# Mutating a nanobody against a Termititenax putative nucleotidyltransferase

The target is a putative nucleotidyltransferase from Termititenax.

Target sequence: MKNETLVSDLVENLKPANPYKIVLFGSCARDEMTADSDIDLMVVLDNDDVAKTYEERAQKELAVCKLVRDINYKVALDILVYSKKELSILKDYGNFFIEEVEKTGKVIYEKGN

Starting nanobody, numbered sequentially rather than by an antibody scheme: EVQLQASGGGFVQPGGSLRLSCAASGSKYRINSVGWFRQAPGKEREFVSAIIFLGEEISYYADSVKGRFTISRDNSKNTVYLQMNSLRAEDTATYYCAPGHGGGRPSRYKYWGQGTQVTVSS

The predicted pose of the binder on its target:
Amino acid sequence: MKNETLVSDLVENLKPANPYKIVLFGSCARDEMTADSDIDLMVVLDNDDVAKTYEERAQKELAVCKLVRDINYKVALDILVYSKKELSILKDYGNFFIEEVEKTGKVIYEKGN
Amino acid sequence: EVQLQASGGGFVQPGGSLRLSCAASGSKYRINSVGWFRQAPGKEREFVSAIIFLGEEISYYADSVKGRFTISRDNSKNTVYLQMNSLRAEDTATYYCAPGHGGGRPSRYKYWGQGTQVTVSS
Repeated sequence: MKNETLVSDLVENLKPANPYKIVLFGSCARDEMTADSDIDLMVVLDNDDVAKTYEERAQKELAVCKLVRDINYKVALDILVYSKKELSILKDYGNFFIEEVEKTGKVIYEKGN
Repeated sequence: EVQLQASGGGFVQPGGSLRLSCAASGSKYRINSVGWFRQAPGKEREFVSAIIFLGEEISYYADSVKGRFTISRDNSKNTVYLQMNSLRAEDTATYYCAPGHGGGRPSRYKYWGQGTQVTVSS
């Protein structure tokens, strides 16, 4: 599957989740993919919900993963899900991982931008 | 390049306790989110516990350690602790910490420092 087709399919399948932003990161964003590499996605949802427990976060991630299940059968996906508010908190407090994704990731979808 | 260093390991009998520390070495990095992992010889690194700050501190635990281990952060010392109680032989491993985001997959973590050995034996 060509990268352009994959990206288009991912964005279209994820639209029902009302994403604010979708970012490709990790080895795929750096053009360092191997046969065993996951495609790393950060999906930022257009809401202010904050998951307070591991279970709430897992439910959030599951709901998004279901939308791309057919793609995930063909290509290994590793999906992180945050709301706009969660991302804002992580950035404001200097979360190292989020800073790396913002610096090195490729935005493949952004609402209103 | 941020590296977090785990320390506080040692030898302990089953049922005993240890407290591990995770601190940044030579860095102005403010520790607010950390993942703990462990690796026994011949096995893959596995998730133990994580803490993430999302307006309040949220702690995550692998099922195998829930109720026995407690992760906490001391902001004044810029240190994250892993209190390990009721230790068992299967907890024997090298323990590592790394800057985290609340996920439990080792492949998402970078900047592993040296680990600290925990050995639980009679």

All structures and outcomes here are computed predictions, plausible but unverified by experiment.

## Candidate 1: Y29F, Y111R

If the binder takes on Y29F and Y111R, it will likely engage the target less well than the starting design, our first reference. Both tyrosines, in CDR1 and CDR3, rest against target F96. Arginine may be a poorer partner for that ring, but the variant has no reliable pose in which to check this.

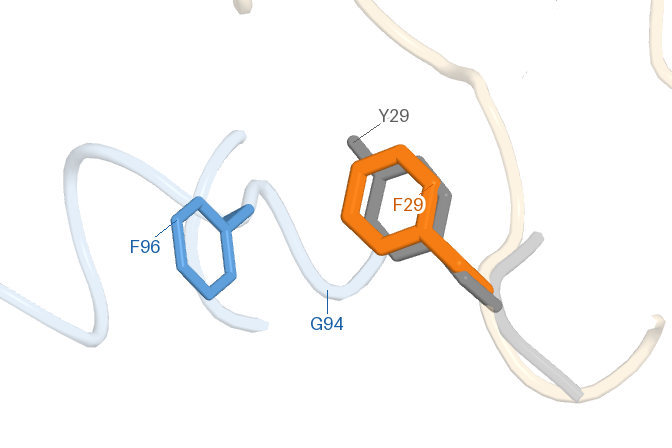
Y29F near target G94 and F96, with the old side chain gray, the new one orange and target residues blue. The close-ups each come from a single predicted structure, whose polar contacts are dashed; the text counts only contacts that most of the models share.

## Candidate 2: E56Y, I58L, R105Y

Calculations indicate that E56Y, I58L and R105Y together disfavor complex formation. In the reference, CDR2 residues E56 and I58 lie against target K52, with E56 forming a salt bridge, while R105 in CDR3 pairs with target D78. The variant's placement is uncertain, but neutral tyrosines cannot replace those charge pairs, which may explain the loss.

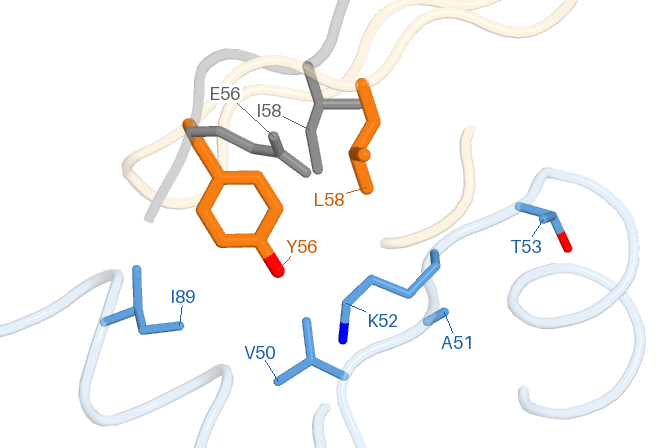
I58L and E56Y with target V50, A51, K52, T53 and I89.

## Candidate 3: Y29L, P99L, Y111W

The predicted effect of Y29L, P99L and Y111W on binding is negative. The original residues, from CDR1 and CDR3, surround target F96. The replacements are hydrophobic, so altered shape or the loss of proline's rigidity could be responsible, though the new contacts cannot be assigned reliably.

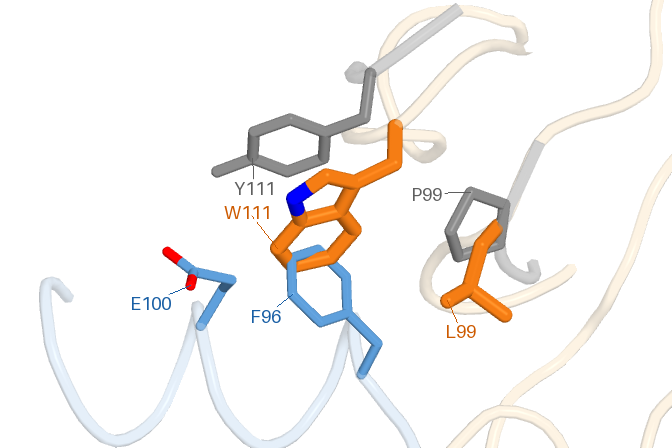
Y111W and P99L laid onto the reference pose, near target F96 and E100.

## Candidate 4: L54H, G100D, R108Y

L54H, G100D and R108Y on this target: probable impairment. Binder L54 in CDR2 sits against target E86 and L90. In CDR3, the G100 backbone hydrogen-bonds to target N95, and R108 pairs with target D78 while touching L80. No dependable pose emerges, but removing a cation and adding an acid plausibly suits the area around D78 poorly.

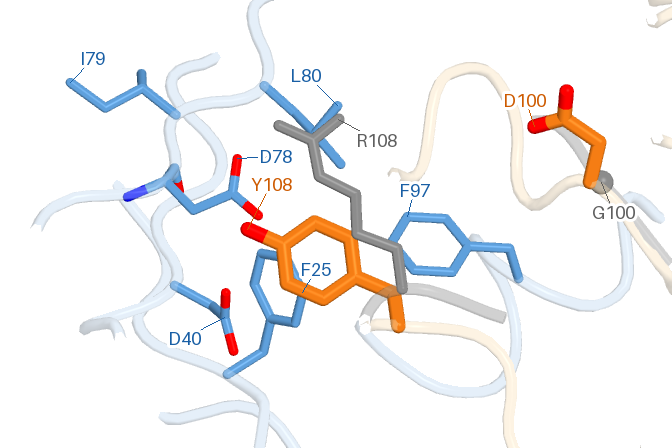
R108Y and G100D laid onto the reference pose, with target D78, I79, L80 and F97.

## Candidate 5: F53I, I58G

The CDR2 pair F53I and I58G is predicted to reduce affinity. In the reference, binder F53 leans on target Y93, and binder I58 on target K52. Both side chains shrink, but without a trustworthy pose the loss cannot be traced to either.

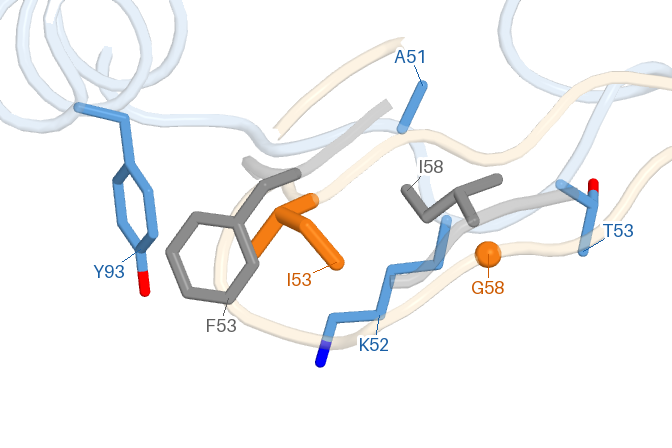
F53I and I58G with target A51, K52, T53 and Y93.

## Candidate 6: I52D, G104R

The binder bearing I52D and G104R underperforms the reference in the model. I52 in CDR2 makes a hydrophobic contact with target L90, while G104 in CDR3 has no consistent partner. A short, charged aspartate probably suits that leucine poorly, although the variant's position is unresolved.

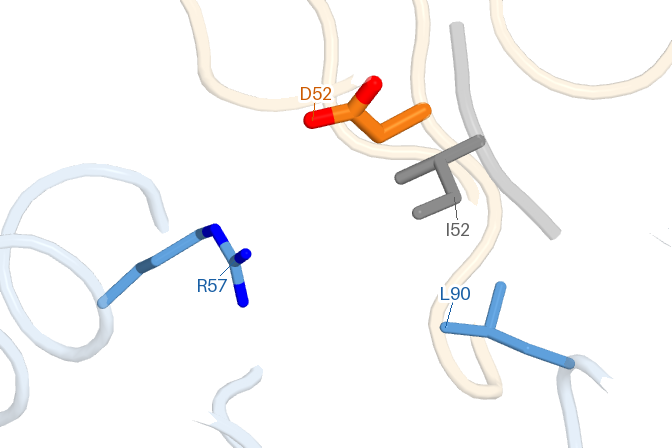
I52D with target R57 and L90.

## Candidate 7: S33N, I58V

With S33N and I58V, engagement with the target will likely be impaired. S33 in CDR1 hydrogen-bonds to target N95, and binder I58 contacts target K52. Even conservative changes in length might upset these fits, but the modelled complex is too uncertain to say. The starting design remains the reference.

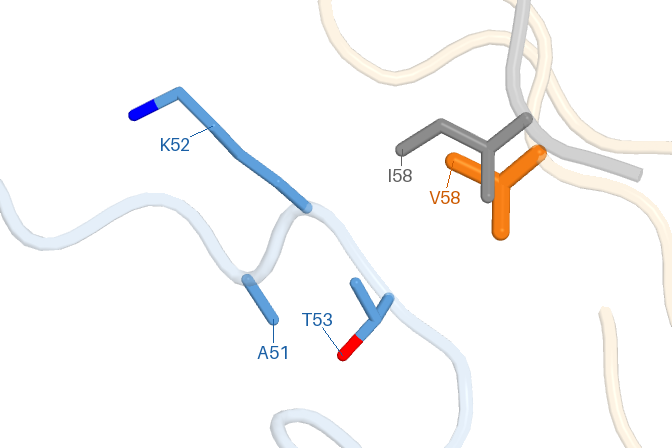
I58V with target A51, K52 and T53.

## Candidate 8: F53R, G55L, E57D

Calculations indicate that F53R, G55L and E57D, all in CDR2, favor complex formation. Binder R53 keeps the contact phenylalanine has with target Y93, and arginine is generally well suited to lying against an aromatic ring. Where G55 only grazes target I89, leucine settles against both V50 and I89. Binder position 57 has no lasting contact before or after.

The added hydrophobic contact is a plausible source of the gain, though it is not tested alone. The gain comes despite lost hydrogen bonds from the binder's G100 and H101 backbones to target N95 and Y82, respectively. All three mutations carry forward.

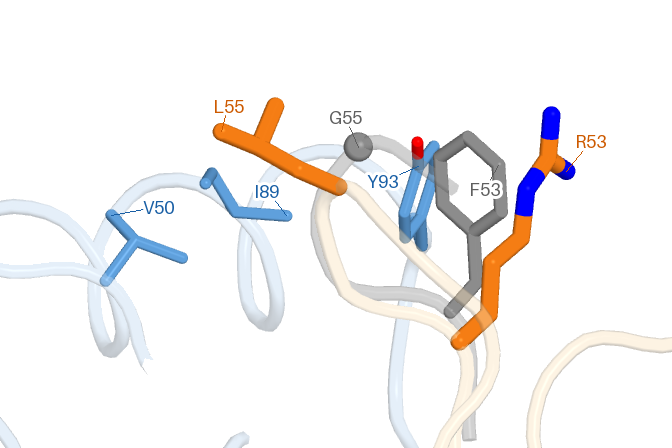
F53R and G55L with target V50, I89 and Y93.

## Candidate 9: K28L, I52E, L54I

The computed effect of K28L, I52E and L54I on binding is positive. Binder I52 by now only brushes target L90, and glutamate trades that for a salt bridge with target R57. Its longer reach may distinguish it from candidate 6's aspartate, though the background and companion mutations also differ. Binder I54 keeps target E86 and L90 and adds Y82 and I89. Position 28 in CDR1 stays out of contact.

Elsewhere, binder R30 gains contact with target G94, a hydrogen bond to its backbone, and another from its own backbone to target N95. Binder N32 and S33 lose their hydrogen bonds to target Y93 and N95, and L55 leaves target I89. This candidate becomes the reference.

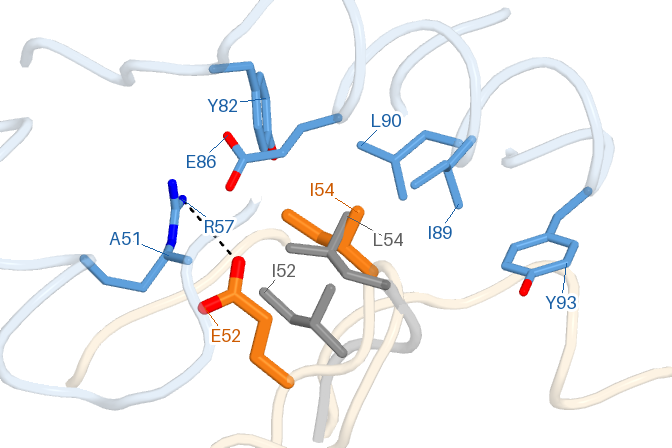
L54I and I52E with target R57, Y82, E86, I89 and L90.

## Candidate 10: R30T, I54M

R30T with I54M: probably a large impairment. In the reference, R30 in CDR1 lies along the target's G94 to F96 stretch, hydrogen-bonding to it and forming a salt bridge with E99. Threonine retains only the backbone-to-backbone bond with target F96.

Binder M54 loses target I89 but gains a backbone hydrogen bond to Y93, while binder N32 exchanges target L90 for a hydrogen bond to Y82. Losing the arginine network seems the likelier cause, although methionine may contribute.

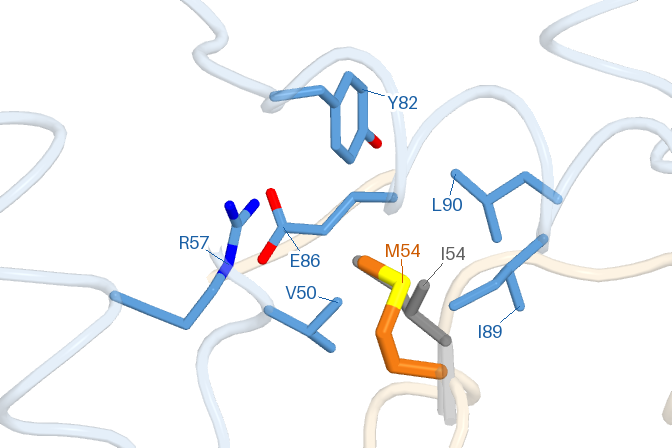
I54M with target Y82, E86, I89 and L90.

## Candidate 11: R30H, E52W, R53L

The R30H, E52W and R53L variant is expected to reduce affinity sharply. Binder H30 preserves much of the contact with target G94 to F96, but not the salt bridge to E99. Likewise, binder W52 touches target R57 without pairing with its charge. Binder L53 loses a marginal contact with target L90, and I54 moves from target Y82 and E86 to Y93. Together these suggest that surface contact is a poor substitute for the salt bridges.

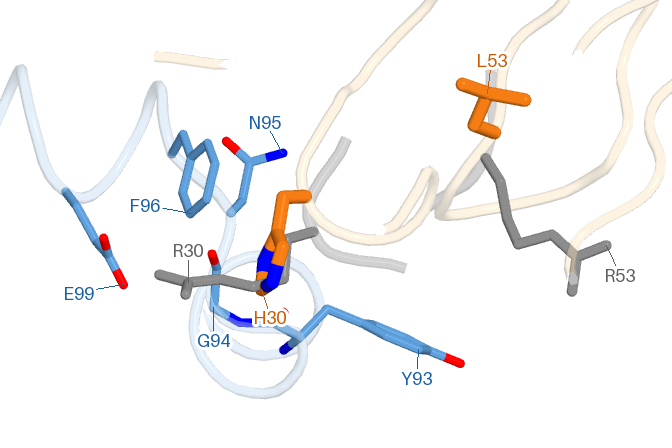
R30H and R53L with target Y93, G94, N95, F96 and E99.

## Candidate 12: Y29L, I31V, G104T

The binder bearing Y29L, I31V and G104T is predicted to perform like the reference. In CDR1, position 29 skims target Y93 either way, and V31 sits more firmly on target F96 than isoleucine does. T104 in CDR3 just reaches target Y54. Binder L55 and R108 pick up target I89 and L80, respectively, while R105 no longer rests on target D78. These shifts appear minor or offsetting, and the mutations are not kept.

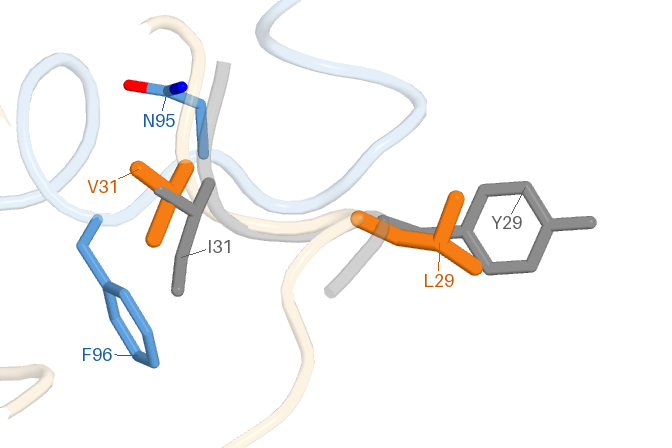
I31V and Y29L with target N95 and F96.

## Candidate 13: E52L, L55D, H101F

If the binder takes on E52L, L55D and H101F, its engagement will likely be much impaired. Binder L52 gives up the salt bridge to target R57, and R108 loses its own to target E61. Binder D55 keeps target V50 and gains a salt bridge to K52, apparently without compensating. F101 in CDR3 contacts target L80 and F97, as histidine does. The lost charge pairs are the most visible suspects.

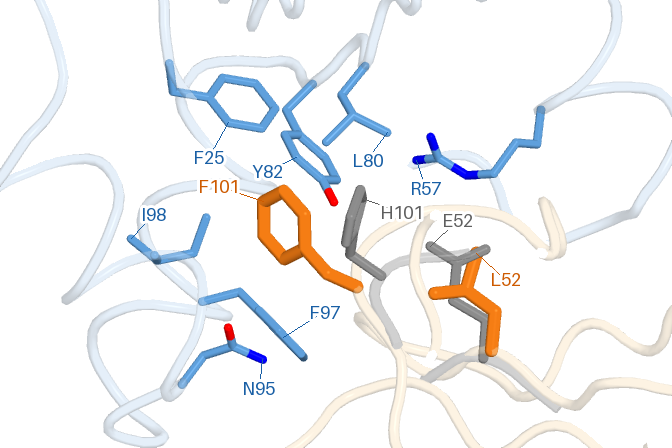
H101F and E52L with target R57, L80, Y82 and F97.

## Candidate 14: R30L, I31T, N32M

Calculations indicate that R30L, I31T and N32M in CDR1 strongly disfavor complex formation. Leucine keeps none of the R30 network, and methionine loses N32's contact with target L90 and hydrogen bond to N95. Binder T31 now meets target Y93 and bonds through its backbone to N95, and binder I54 reaches target R57. These gains seem too small to cover the losses.

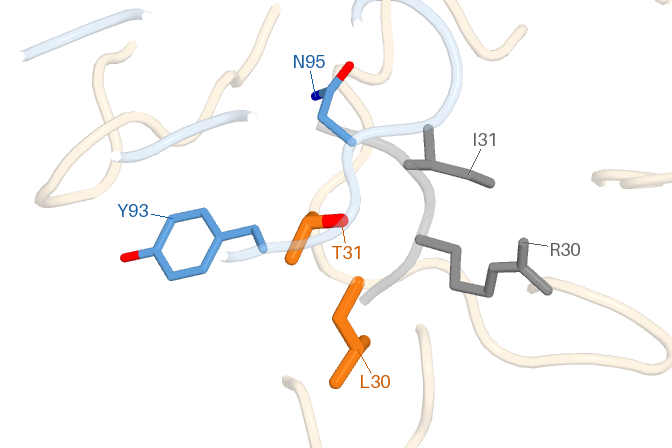
R30L and I31T near target Y93 and N95, with the old binder laid onto the new pose.

## Candidate 15: R30G, R53Y, I54F

The modelled effect of R30G, R53Y and I54F on binding is strongly negative, and the variant cannot be placed reliably. Glycine removes the side chain that reaches target E99. Phenylalanine may be too bulky for I54's site among target Y82, E86, I89 and L90. Binder R53 has only a glancing contact with target L90 to lose.

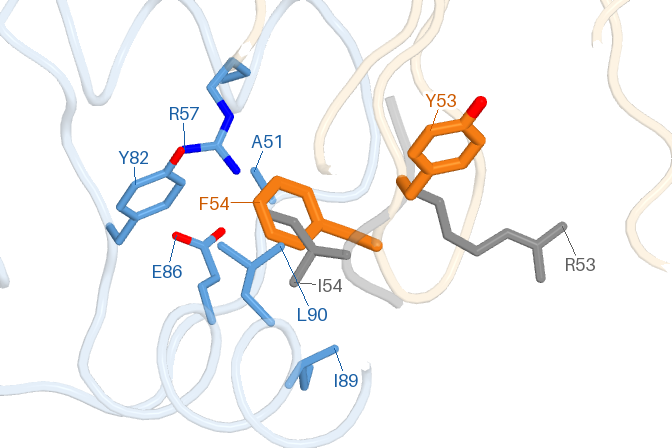
I54F and R53Y with target Y82, E86, I89 and L90.

## Candidate 16: I31V, I58G

I31V with I58G: probable improvement. Binder V31 turns a light touch on target F96 into a firm one. Glycine removes I58's contacts with target K52, T53, Y54 and R57, and the pose shifts. Binder L55 moves from target V50 onto A51, K52 and T53, while binder N32 and I54 lose their links to target N95 and Y82, respectively.

Removing the side chain may let CDR2 settle differently against this target loop. Context seems to matter, since I58G is part of a loss in candidate 5 and I31V part of a tie in candidate 12. Neither earns sole credit, and both carry forward.

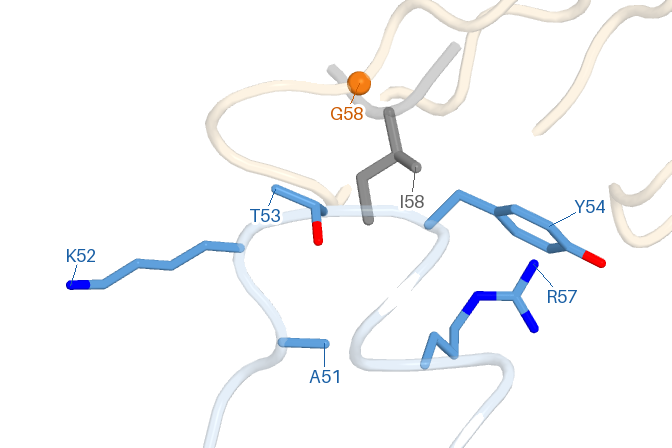
I58G with target A51, K52, T53, Y54 and R57.

## Candidate 17: S27T, I54T, E56D

The S27T, I54T and E56D variant is predicted to lower affinity. Position 27 in CDR1 grazes target F96 either way. Binder T54, smaller and more polar than isoleucine, keeps target L90 but loses E86 and I89. Binder D56 no longer touches target K52, and both it and binder D57 lose their backbone bonds to that lysine. The H101 backbone also loses its hydrogen bond to target R57. A loosened CDR2 probably explains the result, and the reference stands.

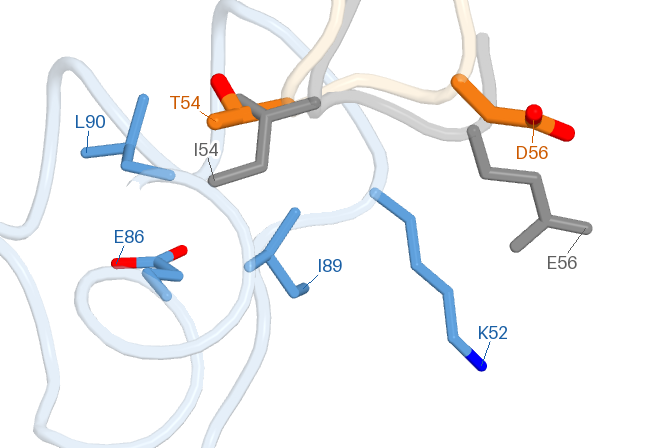
I54T and E56D with target K52, E86, I89 and L90.

## The resulting design

Candidate 16 is the best overall and is predicted to be far better than the start. It carries K28L, I31V, I52E, F53R, L54I, G55L, E57D and I58G.

Final sequence: EVQLQASGGGFVQPGGSLRLSCAASGSLYRVNSVGWFRQAPGKEREFVSAIERILEDGSYYADSVKGRFTISRDNSKNTVYLQMNSLRAEDTATYYCAPGHGGGRPSRYKYWGQGTQVTVSS

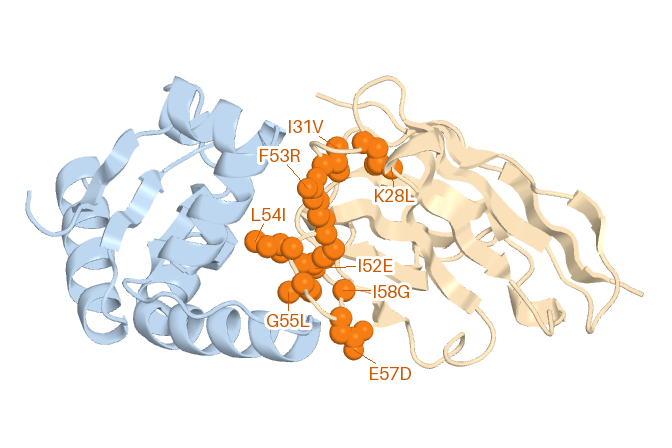
The whole final complex, with the target pale blue, the binder pale orange and side chains that differ from the start as orange spheres.

## What this target wants from a binder

The predictions favor long, charged side chains matched to the target's charges: binder R30 for target E99, binder E52 for target R57, and binder R108 for target E61 and D78. Every candidate replacing R30 or E52 fares much worse, although each also carries other mutations.

They also favor well-fitted nonpolar contacts. Binder I54 covers the target helix at E86, I89 and L90, binder V2 and V31 meet target F96, and binder H101 rests on target L80 and F97. Along target A51 to Y54, the favored arrangement combines binder L55, backbone bonds from binder E56 and D57 to target K52, and, in this setting, glycine at binder position 58.

The predictions argue against trading the salt bridges for neutral bulk or replacing the branched hydrophobic side chain at binder position 54 with a polar or larger one. Since no mutation is tested alone, these preferences remain inferences from combinations.